# Fitting an antibody Fv to a HicA family toxin

The binder covered a patch of β-strands, neighbouring loops and one side of a helix, a surface mixing hydrophobic side chains with charged and polar ones. The target was a type II toxin-antitoxin system HicA family toxin from Methanomicrobiales, and the binder was an antibody Fv. All structures and binding outcomes here were predicted by computer, and none was measured.

Target sequence: MPKLPVVSSSDIVRVLEKLGYSFVHQRGSHIKMVKETDNKRHMIIIPLRKEQTRPTLNNILNDIANHNDITKEDLVALFR

Starting design: VH: EVTLKESGPALVKPTQTLTLTCTFSGFSRSISSVVVGWIRQPPGKALEWLANIWSFDEKDYNPSLKNRLTISKDTSKNQVVLTMTNMDPVDTATYYCARIYLLLLDVWGQGTMVTVSS VL: DIQMTQSPSSLSASVGDRVTITCLASEDIDGVVAWYQQKPGKAPKLLIYAADNLQSGVPSRFSGSGSGTDYTLTISSLQPEDFATYYCQQLYDPPYTFGGGTKVEIK

Computed backbone of the complex, before any changes:
């Protein structure tokens, strides 16, 4: 299990943009990012936080890794 | 770098429809992913939010101007267009467009002054 | 609608003074507030986002704080170039309302 970095919402958005996601909407304290490829669309909601909680970050990373066919370790490396 | 510029008429007569255009430059990505808001400021008064248009054509309008505002994107021209019907002298203001990114308006146009007068 | 009550509406201060400007939201906005500086004849400039994050290129004498409904912009040592009008804005829910503004004048 890779150790989770301390990350902000903007850090997550930056990594998602590298993976082909675009910022599409925001409401309340939540940011919506969407990636569209041929016949596939993935939407992810990111809470606005200066520092994400570990459970929230873990859930976000698992969702990203699963939908992008990459390991969680490789995904965590993008935050450096 | 991203820049925005407002354009439209400097003078509009009462009851006419105002059309304003916000033009973007410096984007390396599709404008469809750019989120834009419109804000106005009457001379000597506070800023007033008018409308937002989001990436998938979702829109929010100021309810105090309900049914007078229409916002749209023209991605072929890298433009966002705001129309405001039934203009009145109280609508005299500087009109700004701004980029919305991560819950903030980080890039503003220079503004365009619109005077509504007979 | 979320109302933003900004105070004071104006103030006069000397160079070097600590200046504090407040915004009260009519309901909890969970820190989704921005602060802008506007000089005469210019577009607003973003200073602070998400309540307490300093925008790139903004001097460190500017800071933001607050939570829930109560938010504050502080200038720790007022400089001549800080003579401007300051606005808060909530970006939590539409309409995305601004505060009424605070005009800062140098004595």
């Amino acid at each position: 299990m890779p150790k989770l970095p301390v990350v902000s919402s903007s850090d997550i958005v930056r990594v998602l943009e590298k993976l082909g996601y675009s910022f599409v909407h925001q409401r309340g304290s939540h940011i919506k990012m969407v990636k569209e490829t041929d016949n596939k669309r993935h939407m992810i909601i990111i809470p606005l936080r200066k520092e994400q909680t570990r459970p929230t970050l873990n859930n976000i990373l698992n969702d990203i890794a699963n939908h992008n066919d990459i390991t969680k370790e490789d995904l965590v490396a993008l935050f450096r | 770098e991203v820049t925005l510029k407002e354009s439209g008429p400097a003078l509009v007569k009462p009851t006419q429809t105002l059309t304003l255009t916000c033009t973007f430059s410096g984007f390396s990505r599709s404008i469809s992913s750019v989120v834009v808001g419109w804000i106005r400021q009457p001379p000597g008064k506070a800023l007033e939010w008018l409308a937002n248009i989001w990436s998938f054509d979702e829109k929010d309008y100021n309810p105090s101007l309900k049914n007078r505002l229409t916002i749209s994107k023209d991605t072929s021209k890298n433009q966002v267009v705001l129309t405001m019907t039934n203009m009145d002298p109280v609508d005299t203001a500087t009109y700004y467009c701004a980029r919305i990114y991560l819950l903030l308006l980080d890039v503003w146009g220079q503004g365009t002054m619109v005077t509504v007068s007979s | 609608d979320i109302q933003m009550t900004q105070s004071p509406s104006s103030l006069s201060a000397s160079v070097g003074d600590r200046v504090t400007i407040t915004c009260l939201a009519s309901e909890d906005i969970d820190g989704v507030v921005a602060w802008y500086q506007q000089k005469p004849g210019k577009a607003p400039k973003l200073l602070i986002y998400a309540a307490d994050n300093l925008q790139s290129g903004v001097p460190s004498r500017f800071s933001g704080s607050g939570s829930g409904t109560d938010y504050t912009l502080t200038i720790s040592s007022l400089q001549p170039e800080d003579f401007a009008t300051y606005y808060c804005q909530q970006l939590y829910d539409p309409p995305y309302t601004f505060g009424g503004g605070t005009k800062v004048e140098i004595k």

Binder residues carry the prefix HC (heavy chain) or LC (light chain), and unprefixed residues belong to the target. Numbering is sequential along each chain and follows no antibody scheme. Each mutant was built from and compared with the running best, initially the starting design.

## 1. HC F56W + HC E58Q + LC Y92S

In CDR-H2, HC F56 lay against V24, V34 and E36, and HC E58 against H25. LC Y92, in CDR-L3, rested on G28 and shared a backbone hydrogen bond with it. The mutant was predicted to destabilize the complex. No reliable binding pose emerged, so the effects of the larger ring, lost charge and shortened side chain could not be separated.

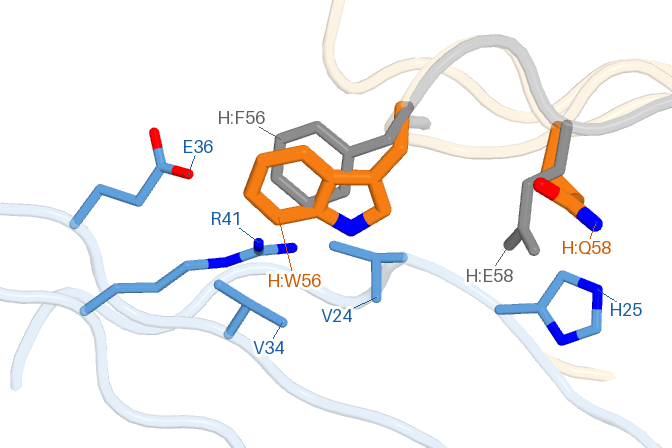
HC F56W and HC E58Q laid onto the earlier pose near V24, H25, V34 and E36, with old side chains gray, new ones orange and target residues blue. Each close-up shows one of several predicted models, with close polar atoms joined by dashes; the discussion ignores those that don't recur across predictions.

## 2. HC L103R + LC D52Y

HC L103, in CDR-H3, nestled among Q26, I31 and L48, its backbone hydrogen-bonded to Q26. LC D52, in CDR-L2, only grazed K50. The prediction was a less stable complex, with no dependable placement of the Fv. Arginine's charge may have suited those largely hydrophobic surroundings poorly, though it was not tested alone.

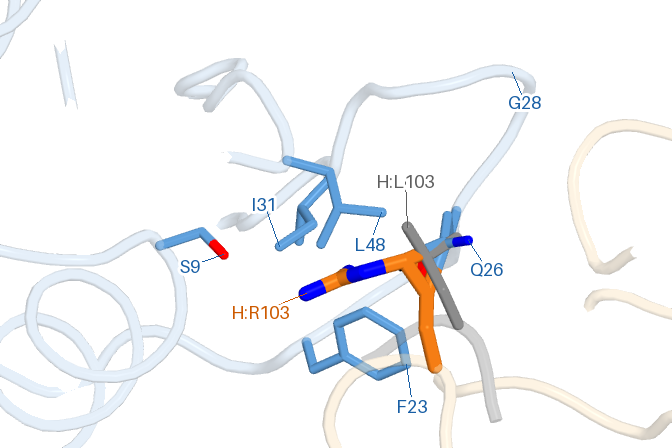
HC L103R among F23, Q26, I31 and L48.

## 3. HC S33L + LC D30L + LC D52K

HC S33, in CDR-H1, brushed S22 and F23, as LC D52 did K50. LC D30, in CDR-L1, hydrogen-bonded to S29 and formed a salt bridge with R49. Together the substitutions were predicted to destabilize the complex, and the pose was uncertain. Removing acidic groups and adding a lysine beside R49 and K50 plausibly spoiled the charge match.

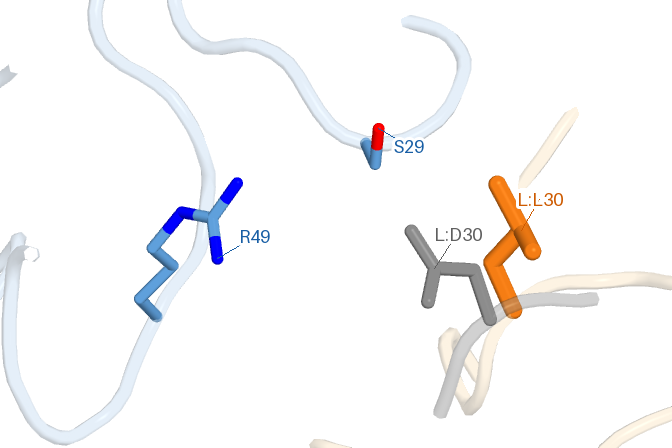
LC D30L beside S29 and R49.

## 4. HC W54N

HC W54, in CDR-H2, spread across F23, H25 and Q26 and hydrogen-bonded to H25. Asparagine here destabilized the modelled complex. Its contacts could not be established, but a small amide probably could not replace the broad surface of an indole ring.

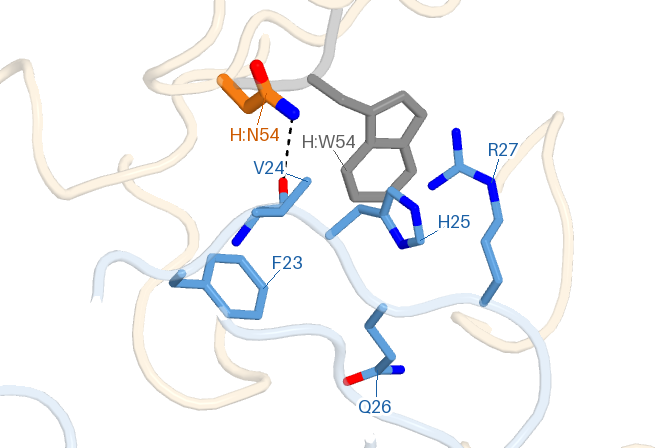
HC W54N with the target stretch from F23 to R27.

## 5. HC W54Q + LC D52N + LC N53D

This mutant replaced the same tryptophan over F23, H25 and Q26, and swapped the CDR-L2 aspartate and asparagine that skimmed K50. It was predicted to destabilize the complex and gave no trustworthy pose. Loss of the ring would fit both this result and the previous one, although the LC swap may have contributed.

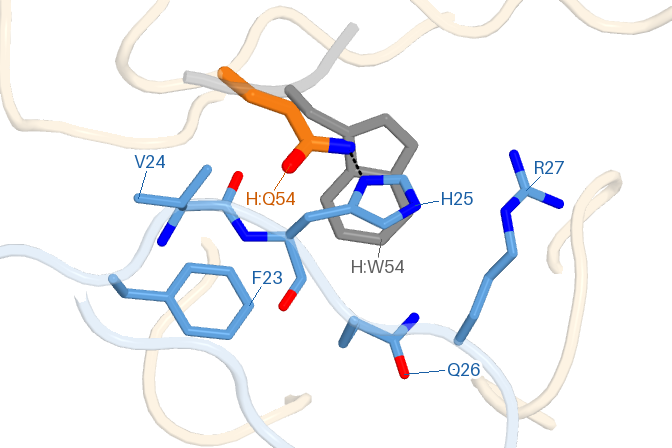
HC W54Q near F23, H25 and Q26.

## 6. LC A50S

The methyl group of LC A50, in CDR-L2, sat against L48. Adding a hydroxyl lowered the predicted stability of the complex. The new geometry was unresolved, but a polar group pressed against leucine would likely shed water without gaining a hydrogen bond in return.

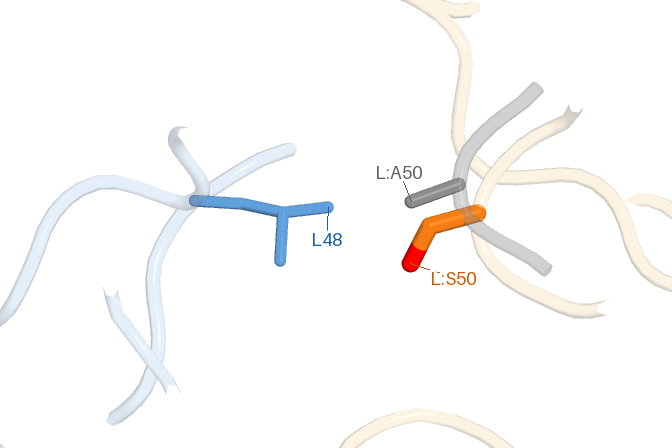
LC A50S next to L48.

## 7. HC V35L

HC V35, in CDR-H1, touched F23. Leucine was predicted to destabilize the complex, and the Fv could not be placed with confidence. Both side chains are hydrophobic, so shape was the likelier cause: leucine reaches farther and may have crowded its neighbours.

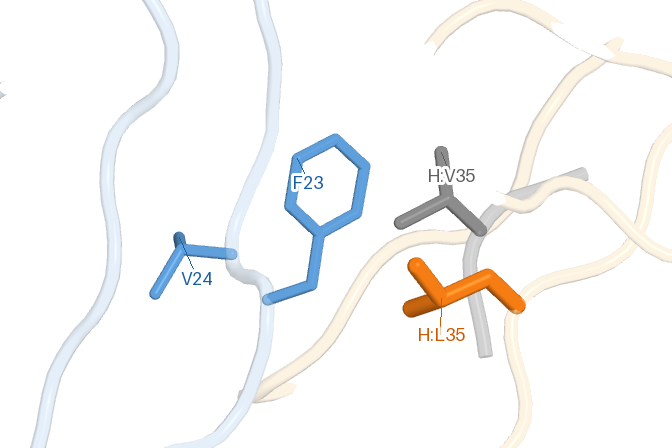
HC V35L beside F23 and V24.

## 8. HC I100L + HC L102V + LC G31I

In CDR-H3, HC I100 lightly touched F23 and Q26, while HC L102 leaned on S10 and V13. LC G31, in CDR-L1, had no persistent target contact. This combination was predicted to stabilize the complex and became the running best.

HC V102 now met V13, F23 and I31, and LC I31 reached L48, while HC L100 remained marginal. Elsewhere, HC F56 gained contact with R41 and HC W54 lost its hydrogen bond to H25. Fuller coverage of hydrophobic surface probably helped, but no single substitution could be credited.

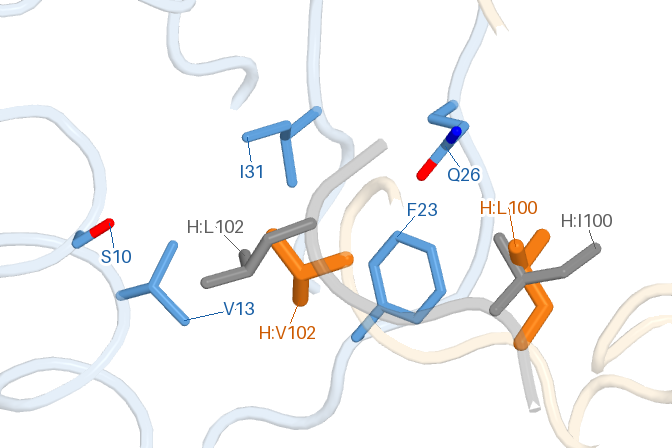
HC L102V and HC I100L with S10, V13, F23, Q26 and I31.

## 9. HC D60Q + LC V32M

HC D60, in CDR-H2, formed a salt bridge with R27, and LC V32, in CDR-L1, lay against S29. A large destabilization of the complex was predicted, with no credible pose. Glutamine cannot preserve an ion pair, and methionine may have been too long for the space by S29. Either or both could have been responsible.

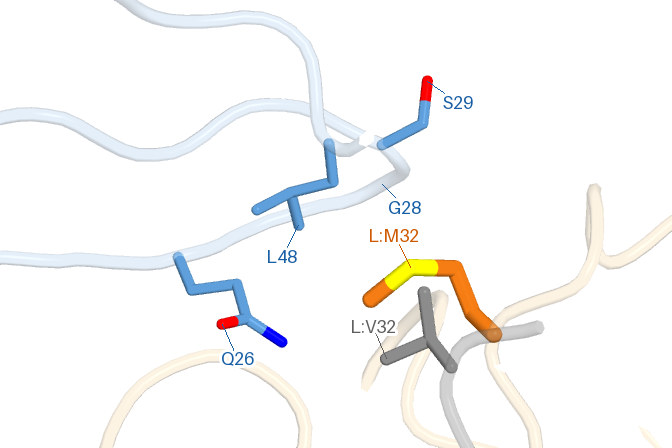
LC V32M near Q26, G28, S29 and L48.

## 10. HC F56V + LC Y92S

In the running best, HC F56 spanned V24, V34 and R41, and LC Y92 covered G28. Shrinking both was predicted to destabilize the complex. HC V56 reached only V24, while LC S92 kept the backbone hydrogen bond to G28 but no longer packed against it. The lost surface contact was the likely cost.

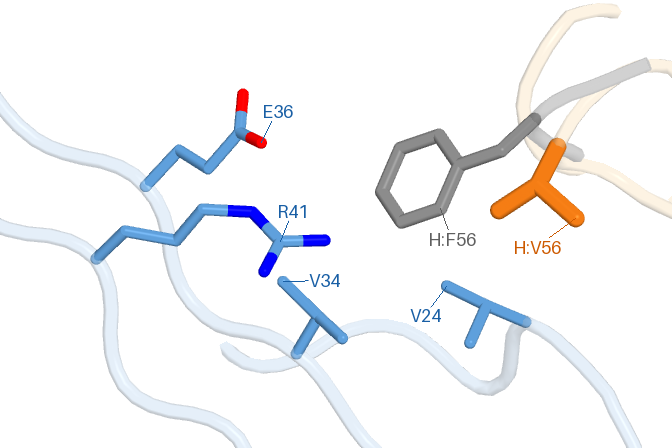
HC F56V with V24, V34, E36 and R41.

## 11. LC Y92N

Here LC Y92, which rested on G28 and bonded to its backbone, was changed alone. The computed complex was destabilized, and its pose was unclear. Glycine leaves its backbone exposed for a flat ring to lie on, a role that small, polar asparagine presumably filled poorly.

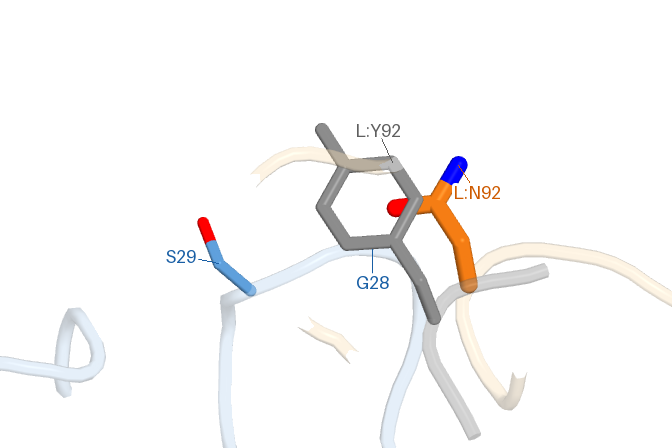
LC Y92N beside G28 and S29.

## 12. HC S55A + HC L103F

HC S55, in CDR-H2, hydrogen-bonded to the backbone of F23 and held V24 through both packing and a backbone hydrogen bond. HC L103 contacted Q26, I31 and L48. The pair stabilized the predicted complex and was carried forward.

HC F103 kept the leucine's contacts, including the backbone bond to Q26, and added S29. HC A55 gave up the bond to F23 but retained its hold on V24, while HC V102 lost touch with V13. The ring may have filled its site better without bringing arginine's charge, although the alanine could also have helped.

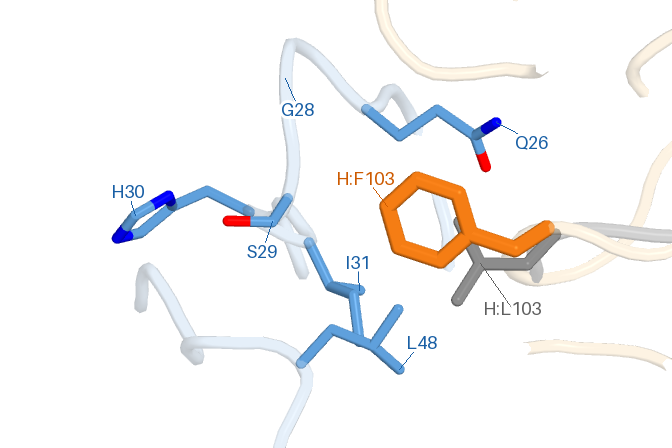
HC L103F among Q26, S29, H30, I31 and L48.

## 13. HC E58H + HC Y101N

By now HC E58 both touched and hydrogen-bonded to H25. HC Y101, in CDR-H3, hydrogen-bonded to E17 on the helix and lay against E17 and F23. Replacing them was predicted to destabilize the complex severely, and no convincing pose remained. Asparagine was probably too short to bridge E17 and F23, and histidine may have partnered H25 less well than glutamate.

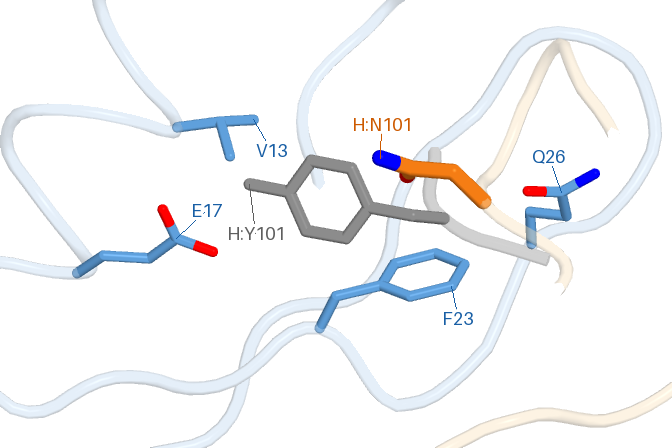
HC Y101N laid onto the earlier pose, with V13, E17, F23 and Q26.

## 14. HC L104K

HC L104, in CDR-H3, made no lasting contact with the target. Lysine was predicted to stabilize the complex, and this mutant became the running best. HC K104 made no lasting contact either, so the interface contacts did not explain the gain.

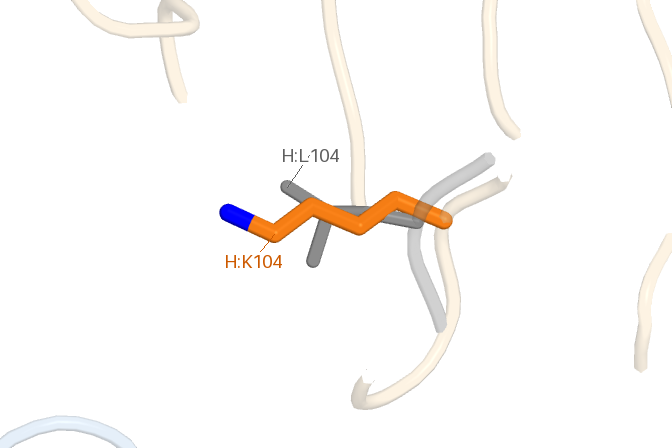
HC L104K, with no target residue close enough to be drawn.

## 15. LC Y92V + LC P94D

In CDR-L3, LC Y92 sat on G28 and LC P94 against R27. The prediction for this mutant was a destabilized complex. LC V92 preserved both the packing and the backbone bond at G28. LC D94, however, did not engage the target, and the salt bridge from HC D60 to R27 disappeared. The proline may have helped position R27, which would explain why adding an acid nearby brought no new ion pair.

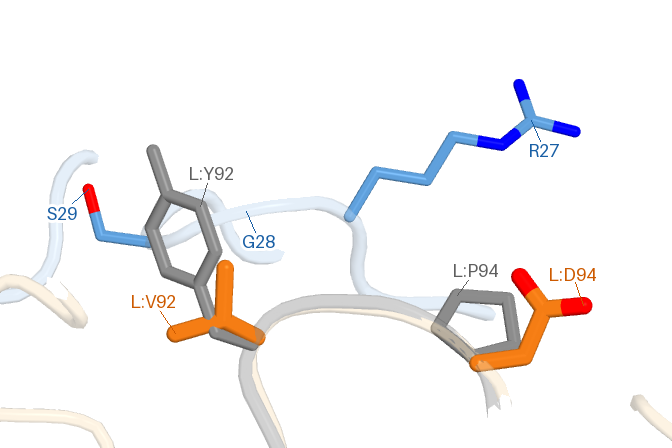
LC Y92V and LC P94D along R27, G28 and S29.

## What this target wants from a binder

The overall best was mutant 14, carrying HC S55A + HC I100L + HC L102V + HC L103F + HC L104K + LC G31I. Its complex was predicted to be far more stable than the starting one, and its interface was modelled with moderate confidence.

Final design: VH: EVTLKESGPALVKPTQTLTLTCTFSGFSRSISSVVVGWIRQPPGKALEWLANIWAFDEKDYNPSLKNRLTISKDTSKNQVVLTMTNMDPVDTATYYCARLYVFKLDVWGQGTMVTVSS VL: DIQMTQSPSSLSASVGDRVTITCLASEDIDIVVAWYQQKPGKAPKLLIYAADNLQSGVPSRFSGSGSGTDYTLTISSLQPEDFATYYCQQLYDPPYTFGGGTKVEIK

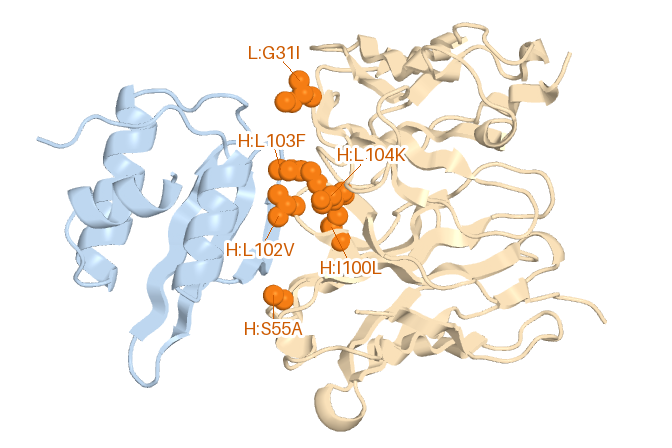
The whole final complex, with the target pale blue, the binder pale orange and side chains that differ from the start as orange spheres.

The predictions favored closely fitted hydrophobic side chains over F23, I31 and L48, supplied by HC V35, HC V102, HC F103, LC I31 and LC A50. Around these they favored aromatic rings: HC W54 on H25 and Q26, HC F56 on V24 and V34, HC Y101 between E17 and F23, and LC Y92 on G28. Backbone hydrogen bonds tied HC A55 to V24, HC F103 to Q26 and LC Y92 to G28.

The favored design also kept acidic partners for polar and basic target residues: HC D60 for R27, HC E58 for H25, LC D30 for S29 and LC D52 for K50. These were only changed in combinations, so their individual importance remained uncertain.

Single substitutions gave the clearest guidance. The predictions preferred HC K104, and disfavored asparagine in place of HC W54 or LC Y92, leucine in place of HC V35, and serine in place of LC A50. More tentatively, they argued against a positive charge at HC position 103, a small side chain at HC position 56 or 101, and disturbing the binder residues around R27.